Q: The target is a DUF6922 domain-containing protein from Chloroflexota: MSKLTNREREATTAAGIPRRLAACFQEYDLEQLDPEEHSDLILERTLAYGDRRALRWLWQRYRRDRVRAWVKRDGLRRLPWRRYTLWCVLLDLPRASHPRDEEQRIWPH

The starting minibinder is: MKLTKQDKEAIKYIKEQRKKMSKKFNPELTDKLTKVLIKLYEKPKGEGIEAFINNVKFILENFDEDMLAEILKVKSKKSAKKKQ

Predicted starting complex, target first:
């Protein structure tokens, strides 16, 4: 036991990722994620499943414009539909067609 | 064309939420959020009002004023630093 140890509960990884995000990345080693190299994964998981604190960090780290650009580029393909729709409205992006249009497929009544 | 029963319910809900938001947020943010709620409701037909309400709850429960202002690109006015 170190003398004068204020048990440093490191809240972040060495790369600055909050450890509370671990639940969004259970199949990954959070310590090996880099915010720049793995930004697509981090954005996807945090926008889909992040809580208040995770989302606050996301915005501080990437800022609105990067988050918006990612949602515009990849949000439809990677986010659950309801989250994608929500973020599009919040970020002032045009919405894609609802999945029920896809459910009709190529066989409309 | 007249408003459906669901439309009337949504309008009432939005008015209620605007009233709550005006107590928590500055006027510019409150106005912007009200427009957001309206846009959330304009989704394609066939989704129940419950989905709309759940989205509104997610927004209001997970973000404080500063975060919403940044997300919505609204100036965070310092109007709240002075009260009567």
């Amino acid at each position: 036991m170190s003398k004068l140890t204020n048990r440093e509960r490191e809240a972040t990884t060495a790369a600055g990722i909050p450890r509370r995000l671990a639940a969004c990345f259970q199949e990954y080693d959070l310590e090996q994620l880099d915010p720049e190299e793995h930004s697509d994964l981090i954005l996807e998981r945090t926008l889909a499943y992040g809580d208040r604190r995770a989302l606050r960090w996301l915005w501080q780290r990437y800022r609105r414009d990067r988050v918006r650009a990612w949602v515009k580029r990849d949000g439809l393909r990677r986010l659950p539909w309801r989250r994608y729709t929500l973020w599009c409205v919040l970020l002032d992006l045009p919405r894609a067609s609802h999945p029920r249009d896809e459910e009709q497929r190529i066989w409309p009544h | 064309m007249k408003l459906t029963k669901q439309d009337k319910e949504a309008i009432k809900y939005i008015k209620e939420q605007r009233k709550k938001m005006s107590k928590k947020f500055n006027p510019e943010l409150t106005d912007k959020l009200t427009k957001v709620l309206i846009k959330l409701y304009e989704k394609p037909k066939g989704e129940g009002i419950e989905a709309f309400i759940n989205n509104v709850k997610f927004i209001l429960e997970n973000f404080d004023e500063d975060m919403l202002a940044e997300i919505l690109k609204v100036k965070s006015k310092k109007s709240a630093k002075k009260k009567q």

What is the site like?

A: It is mostly helical, with hydrophobic target residues such as W59, L86, W87, V89 and L90 among many arginines. Every structure and binding outcome here comes from computation, not experiment. Each variant applies its swaps to the parent, the best binder so far.

Q: What do E47L, I59R and E70R do together?

A: E47 grazes target W81, I59 rests on target L86 and L90, and E70 lies against target W59. The variant is predicted to diminish binding sharply, and no reliable pose emerges. Forcing a charge against the leucines is one possible cause.

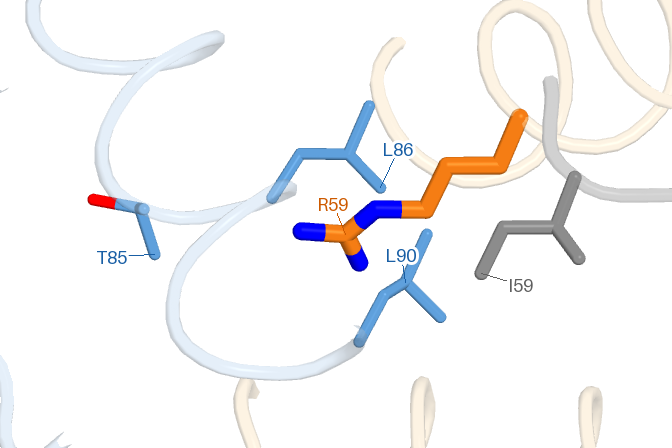
I59R near target T85, L86 and L90, with the old side chain gray, the new one orange and target residues blue. Dashes in these pictures mark polar contacts in a single prediction; a bond that most other predictions lack is treated as absent in the text.

Q: And A51D, I59W and N62Q?

A: These flank or replace I59 in helix 3, where A51 brushes target R82 and N62 brushes target D51 and R52. The set is expected to hurt. Despite new polar contacts, binder N55 and F58 lose target L86, perhaps crowded off by the tryptophan.

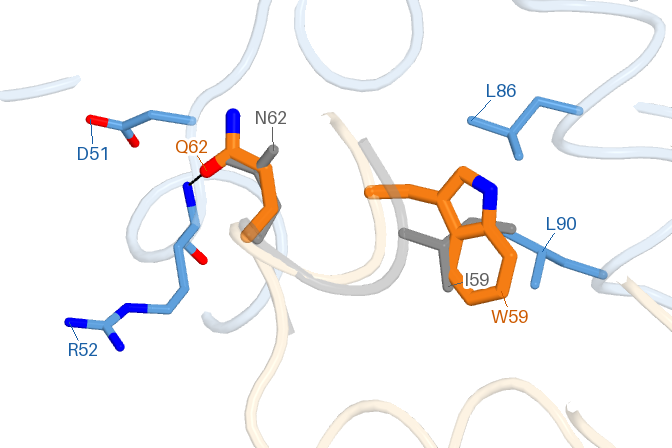
I59W and N62Q with target D51, R52, L86 and L90.

Q: What about F58L, E61D and D64N?

A: F58 covers target R83 and L86, E61 has a backbone hydrogen bond with target R52, and D64 pairs with target R56. This is a poorer predicted binder. Positions 58 and 61 keep their partners, but the R56 salt bridge disappears, which may contribute.

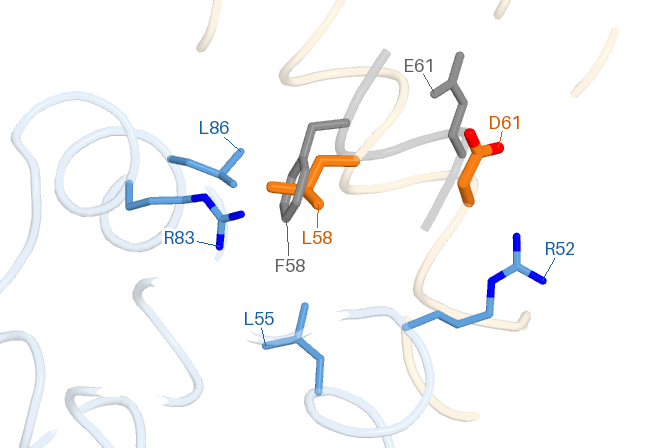
F58L and E61D with target R52, R83 and L86.

Q: And F58R alone?

A: Replacing that ring on target R83 and L86 is computed to be unfavorable. The arginine gives up the packing and sits near R83, where like charges probably repel.

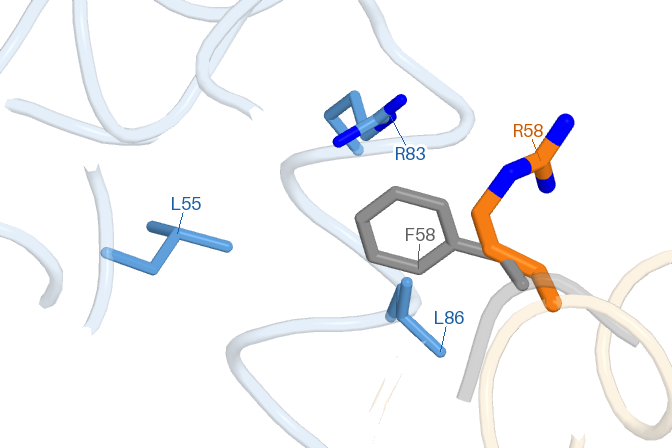
F58R with target L55, R83 and L86.

Q: How do V36F, K39M and E70Y fare?

A: In helix 2, V36 skims target V89 and L90, while K39 contacts target V89, D92 and R95. E70 meets target W59. The swaps are predicted to destabilize the complex greatly. Both new rings find packing, but M39 lacks lysine's polar links, and binder L40 and I59 lose hydrophobic contacts. The added bulk may unseat the helices.

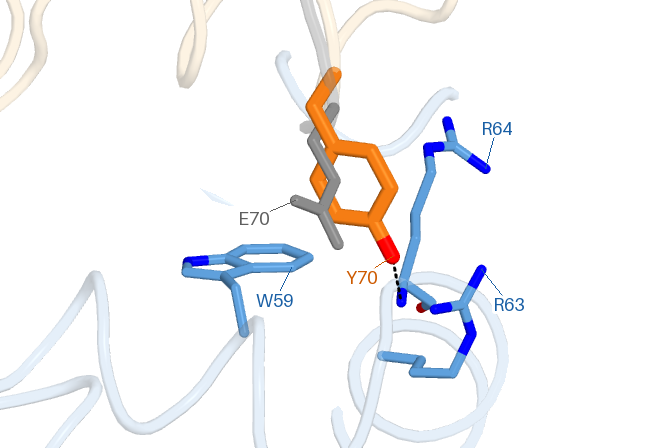
E70Y with target W59, R63 and R64.

Q: What about P44E, E47L and N54E?

A: P44 has no lasting partner, while E47 and N54 graze target W81 and R82 respectively. Predicted binding is about unchanged. E44 reaches target T85 and E54 forms a salt bridge with R82, yet the added contacts bring no net benefit.

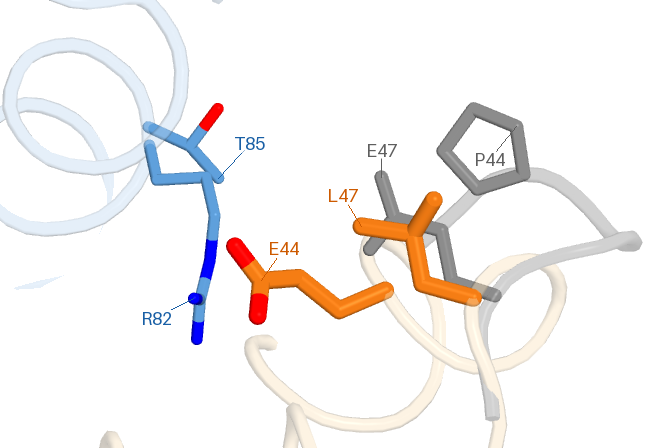
P44E and E47L near target R82 and T85, with the old binder overlaid on the new pose.

Q: And K45Q?

A: K45, in helix 2, makes no stable contact, and the swap is computed to be neutral. Q45 only brushes target W81 and R95. Binder K39 loses its salt bridge to target D92, suggesting that link is dispensable.

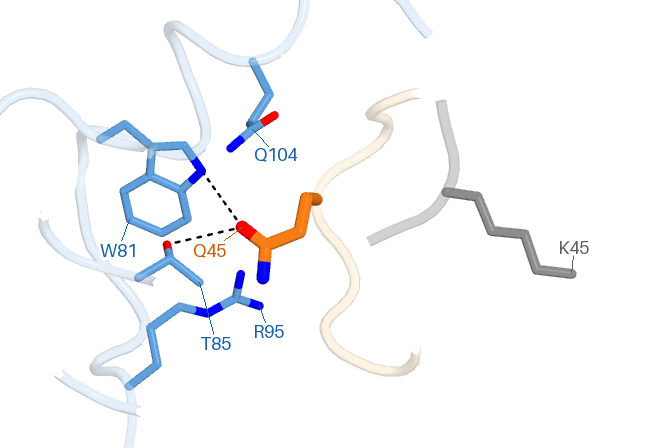
K45Q near target W81 and R95, with the old binder overlaid on the new pose.

Q: What comes of E42F, I59K and L72H?

A: E42 skims target R95, I59 sits on target L86 and L90, and L72 also meets L90. This is a far poorer predicted binder, with no dependable pose. A charge at 59 is again a suspect, though the other swaps could share the blame.

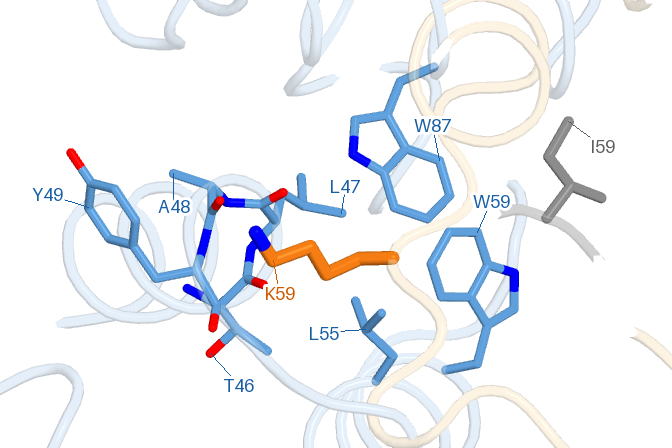
I59K overlaid on the earlier pose, with target residues including L55, W59 and W87.

Q: And P44M?

A: The proline, late in helix 2, has no steady hold on the target. Its replacement is predicted to boost binding, and this variant becomes the parent. M44 lies against target R82, and binder K43 gains contact with target R95. Methionine's reach probably helps, and removing proline may also suit the helix.

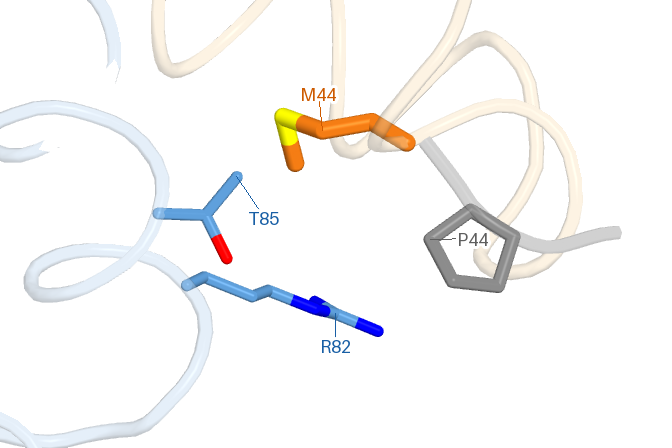
P44M near target R82 and T85, with the old binder overlaid on the new pose.

Q: What do K43E, E47R and F63L do?

A: In this parent K43 touches target R95, E47 pairs with target R82, and loop residue F63 rests on target L55 and W87. The trio is predicted to stabilize the complex and is carried forward. E43 forms a salt bridge with R95, R47 lies on target W81, L63 keeps W87, and M44 spreads onto target W81 and T85. Better charge matching at 43 is plausible, but no swap is isolated here.

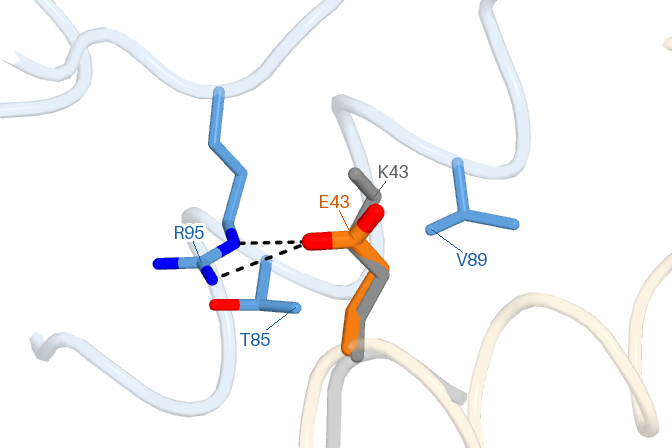
K43E with target T85, V89 and R95.

Q: How about I59F?

A: I59 now contacts target L86 alone. Predicted binding holds level. The ring adds target L90, but binder F58 loses target W87, so gains and losses may cancel.

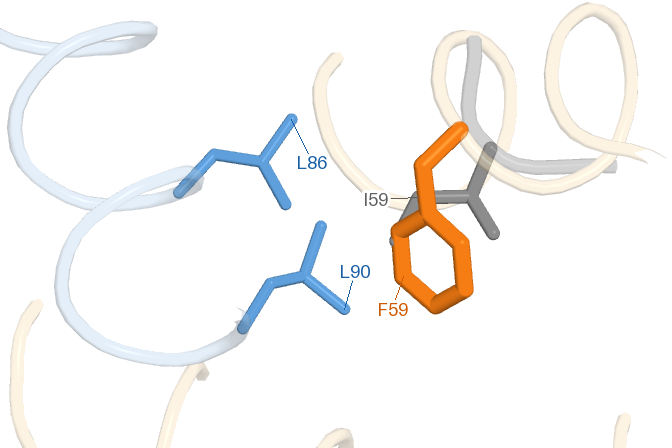
I59F with target L86 and L90.

Q: And reverting with R47E?

A: R47 leans on target W81, and the reversal is expected to make little difference. E47 hydrogen-bonds to W81 and pairs with target R82. Arginine here therefore seems unnecessary for the earlier gain.

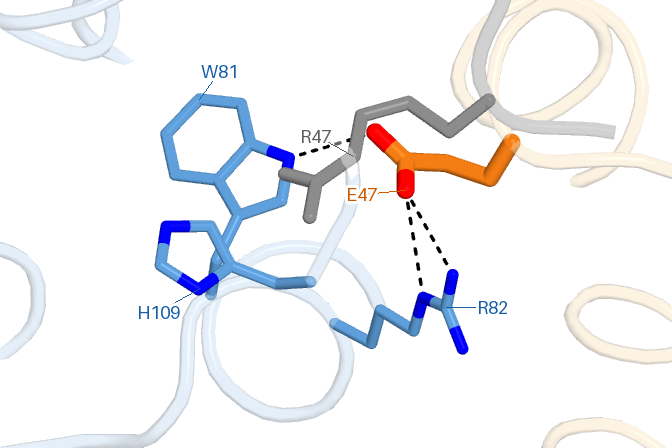
R47E with target W81, R82 and H109.

Q: What does D66N do?

A: D66, in helix 4, only grazes target R56. The swap is computed to be neutral. N66 has no steady partner, so the charge probably contributes little.

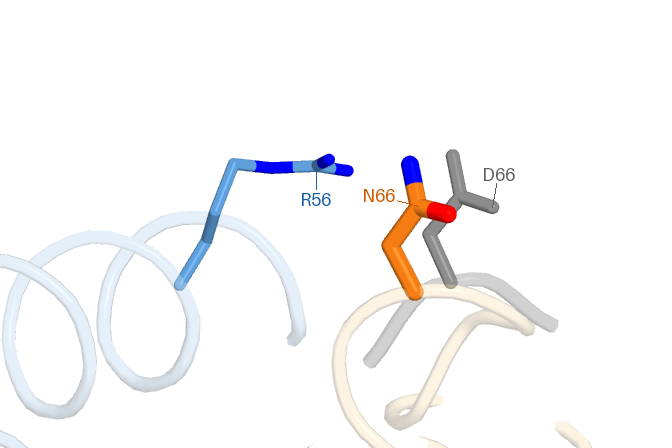
D66N with target R56.

Q: And R47V?

A: Shortening this loop side chain on target W81 leaves predicted binding much the same. Valine touches target W81 and R105, consistent with a tolerant position.

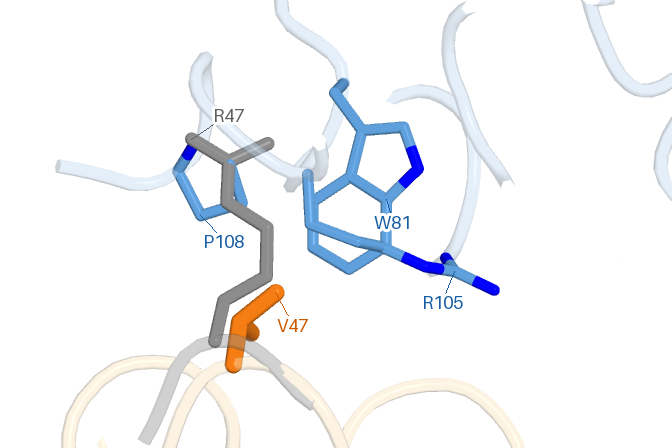
R47V with target W81, R105 and P108.

Q: What about R47Q, N55I and I71L?

A: R47 meets target W81. Binder N55 hydrogen-bonds to target R82 and R83 and touches L86, while I71 nestles against target W59 and L90. The combination is expected to hurt. Q47 bonds to R82, but I55 keeps only L86, and L71 trades target L90 for L91. Either the lost hydrogen bonds or the shifted packing could be responsible.

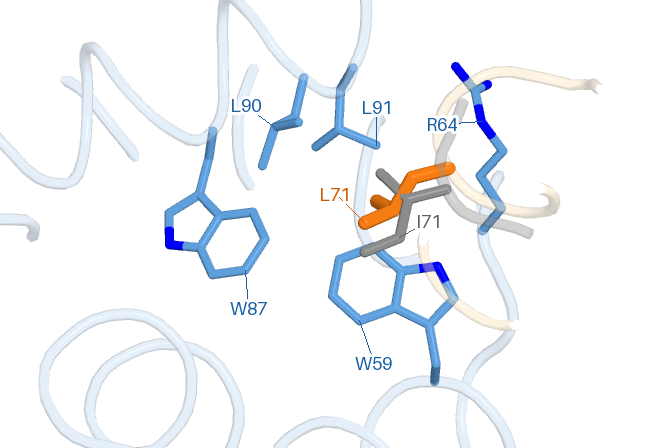
I71L with target W59, L90 and L91.

Q: And N62E, I71W and K73Q?

A: N62 contacts target D51 and R52, I71 spans target W59 and L90, and K73 sits by the like-charged target R64. The variant is predicted to diminish binding. E62 loses D51, W71 leaves L90 and reaches target L55 and W87, and Q73 stays on R64. The tryptophan may be too large, or the new acid may repel D51.

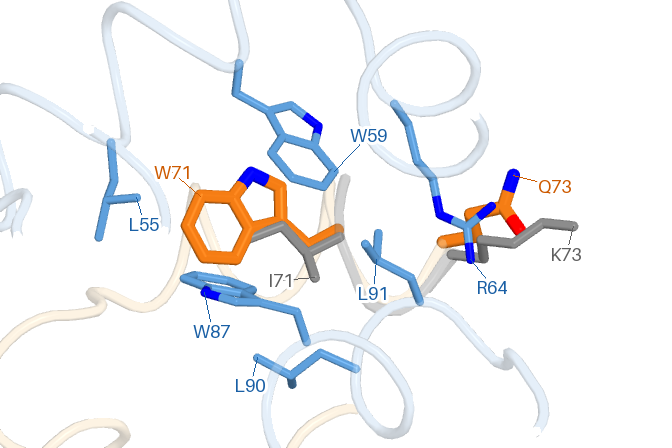
I71W and K73Q with target L55, W59, R64, W87 and L90.

Q: How do E43Y, N55E and K73Q fare?

A: E43 pairs with target R95, N55 bonds to target R82 and R83, and K73 adjoins target R64. The result is a comparable predicted binder. Y43 lies across target T85, V89 and R95, while E55 forms a salt bridge with R83, perhaps offsetting the one lost at 43.

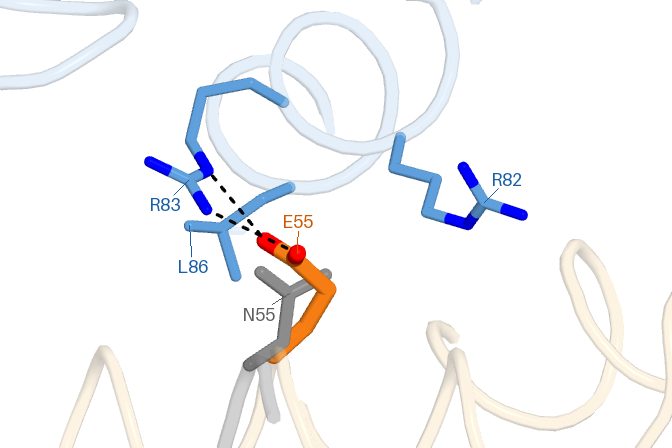
N55E with target R82, R83 and L86.

Q: And E43L, R47E and K75P?

A: E43 and R47 engage target R95 and W81 respectively, and K75 has no regular partner. Predicted binding scarcely moves. L43 rests on target T85 and R95, E47 pairs with target R82, and P75 stays free. These contacts may compensate for the missing R95 salt bridge.

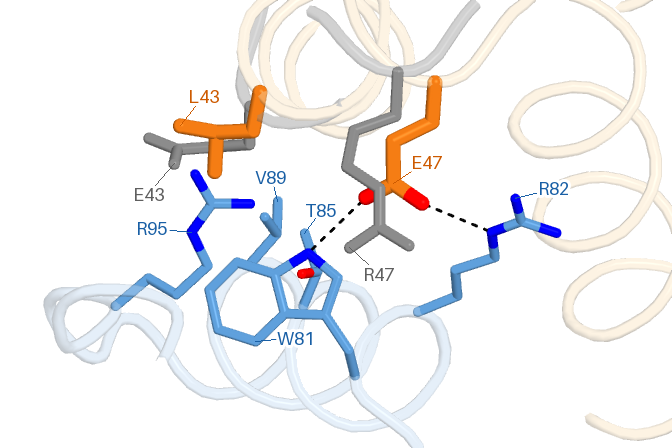
E43L and R47E with target W81, R82, T85 and R95.

Q: Which design comes out best overall?

A: The parent carrying P44M, K43E, E47R and F63L is a better predicted binder than the start, with a confidently modelled interface: MKLTKQDKEAIKYIKEQRKKMSKKFNPELTDKLTKVLIKLYEEMKGRGIEAFINNVKFILENLDEDMLAEILKVKSKKSAKKKQ

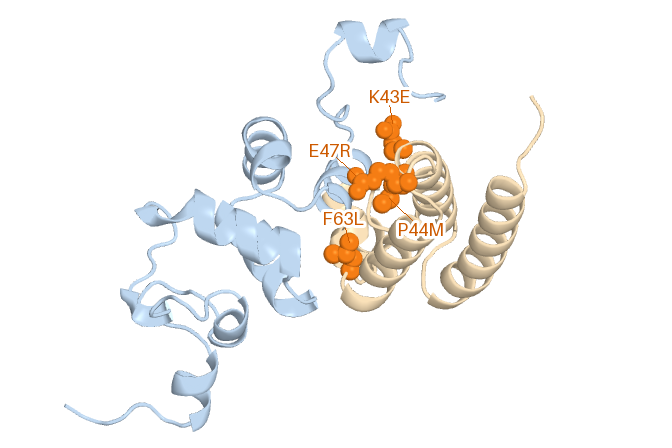
The final complex, with the target pale blue, the binder pale orange and side chains that differ from the start as orange spheres.

Q: What does this target want from a binder?

A: The predictions favor a hydrophobic center, with binder L40, F58 and I59 around target L86, L63 on target W87, M67 on target L55, and I71 and L72 on target L90. Methionine at 44 extends that surface and is the only swap computed to help by itself.

Around the center, they favor polar or acidic side chains facing the target's arginines: binder N54 and N55 at R82 and R83, D64 and E70 at R56, and E43 at R95. Tyrosine or leucine at 43 is tolerated alongside other swaps, and positions 45, 47 and 66 appear forgiving.

They argue against positive charge at 58 and probably 59. Tryptophan at 59 or 71, and losing the polar contacts at 55 or 64, also look risky, though that evidence comes only from combined swaps.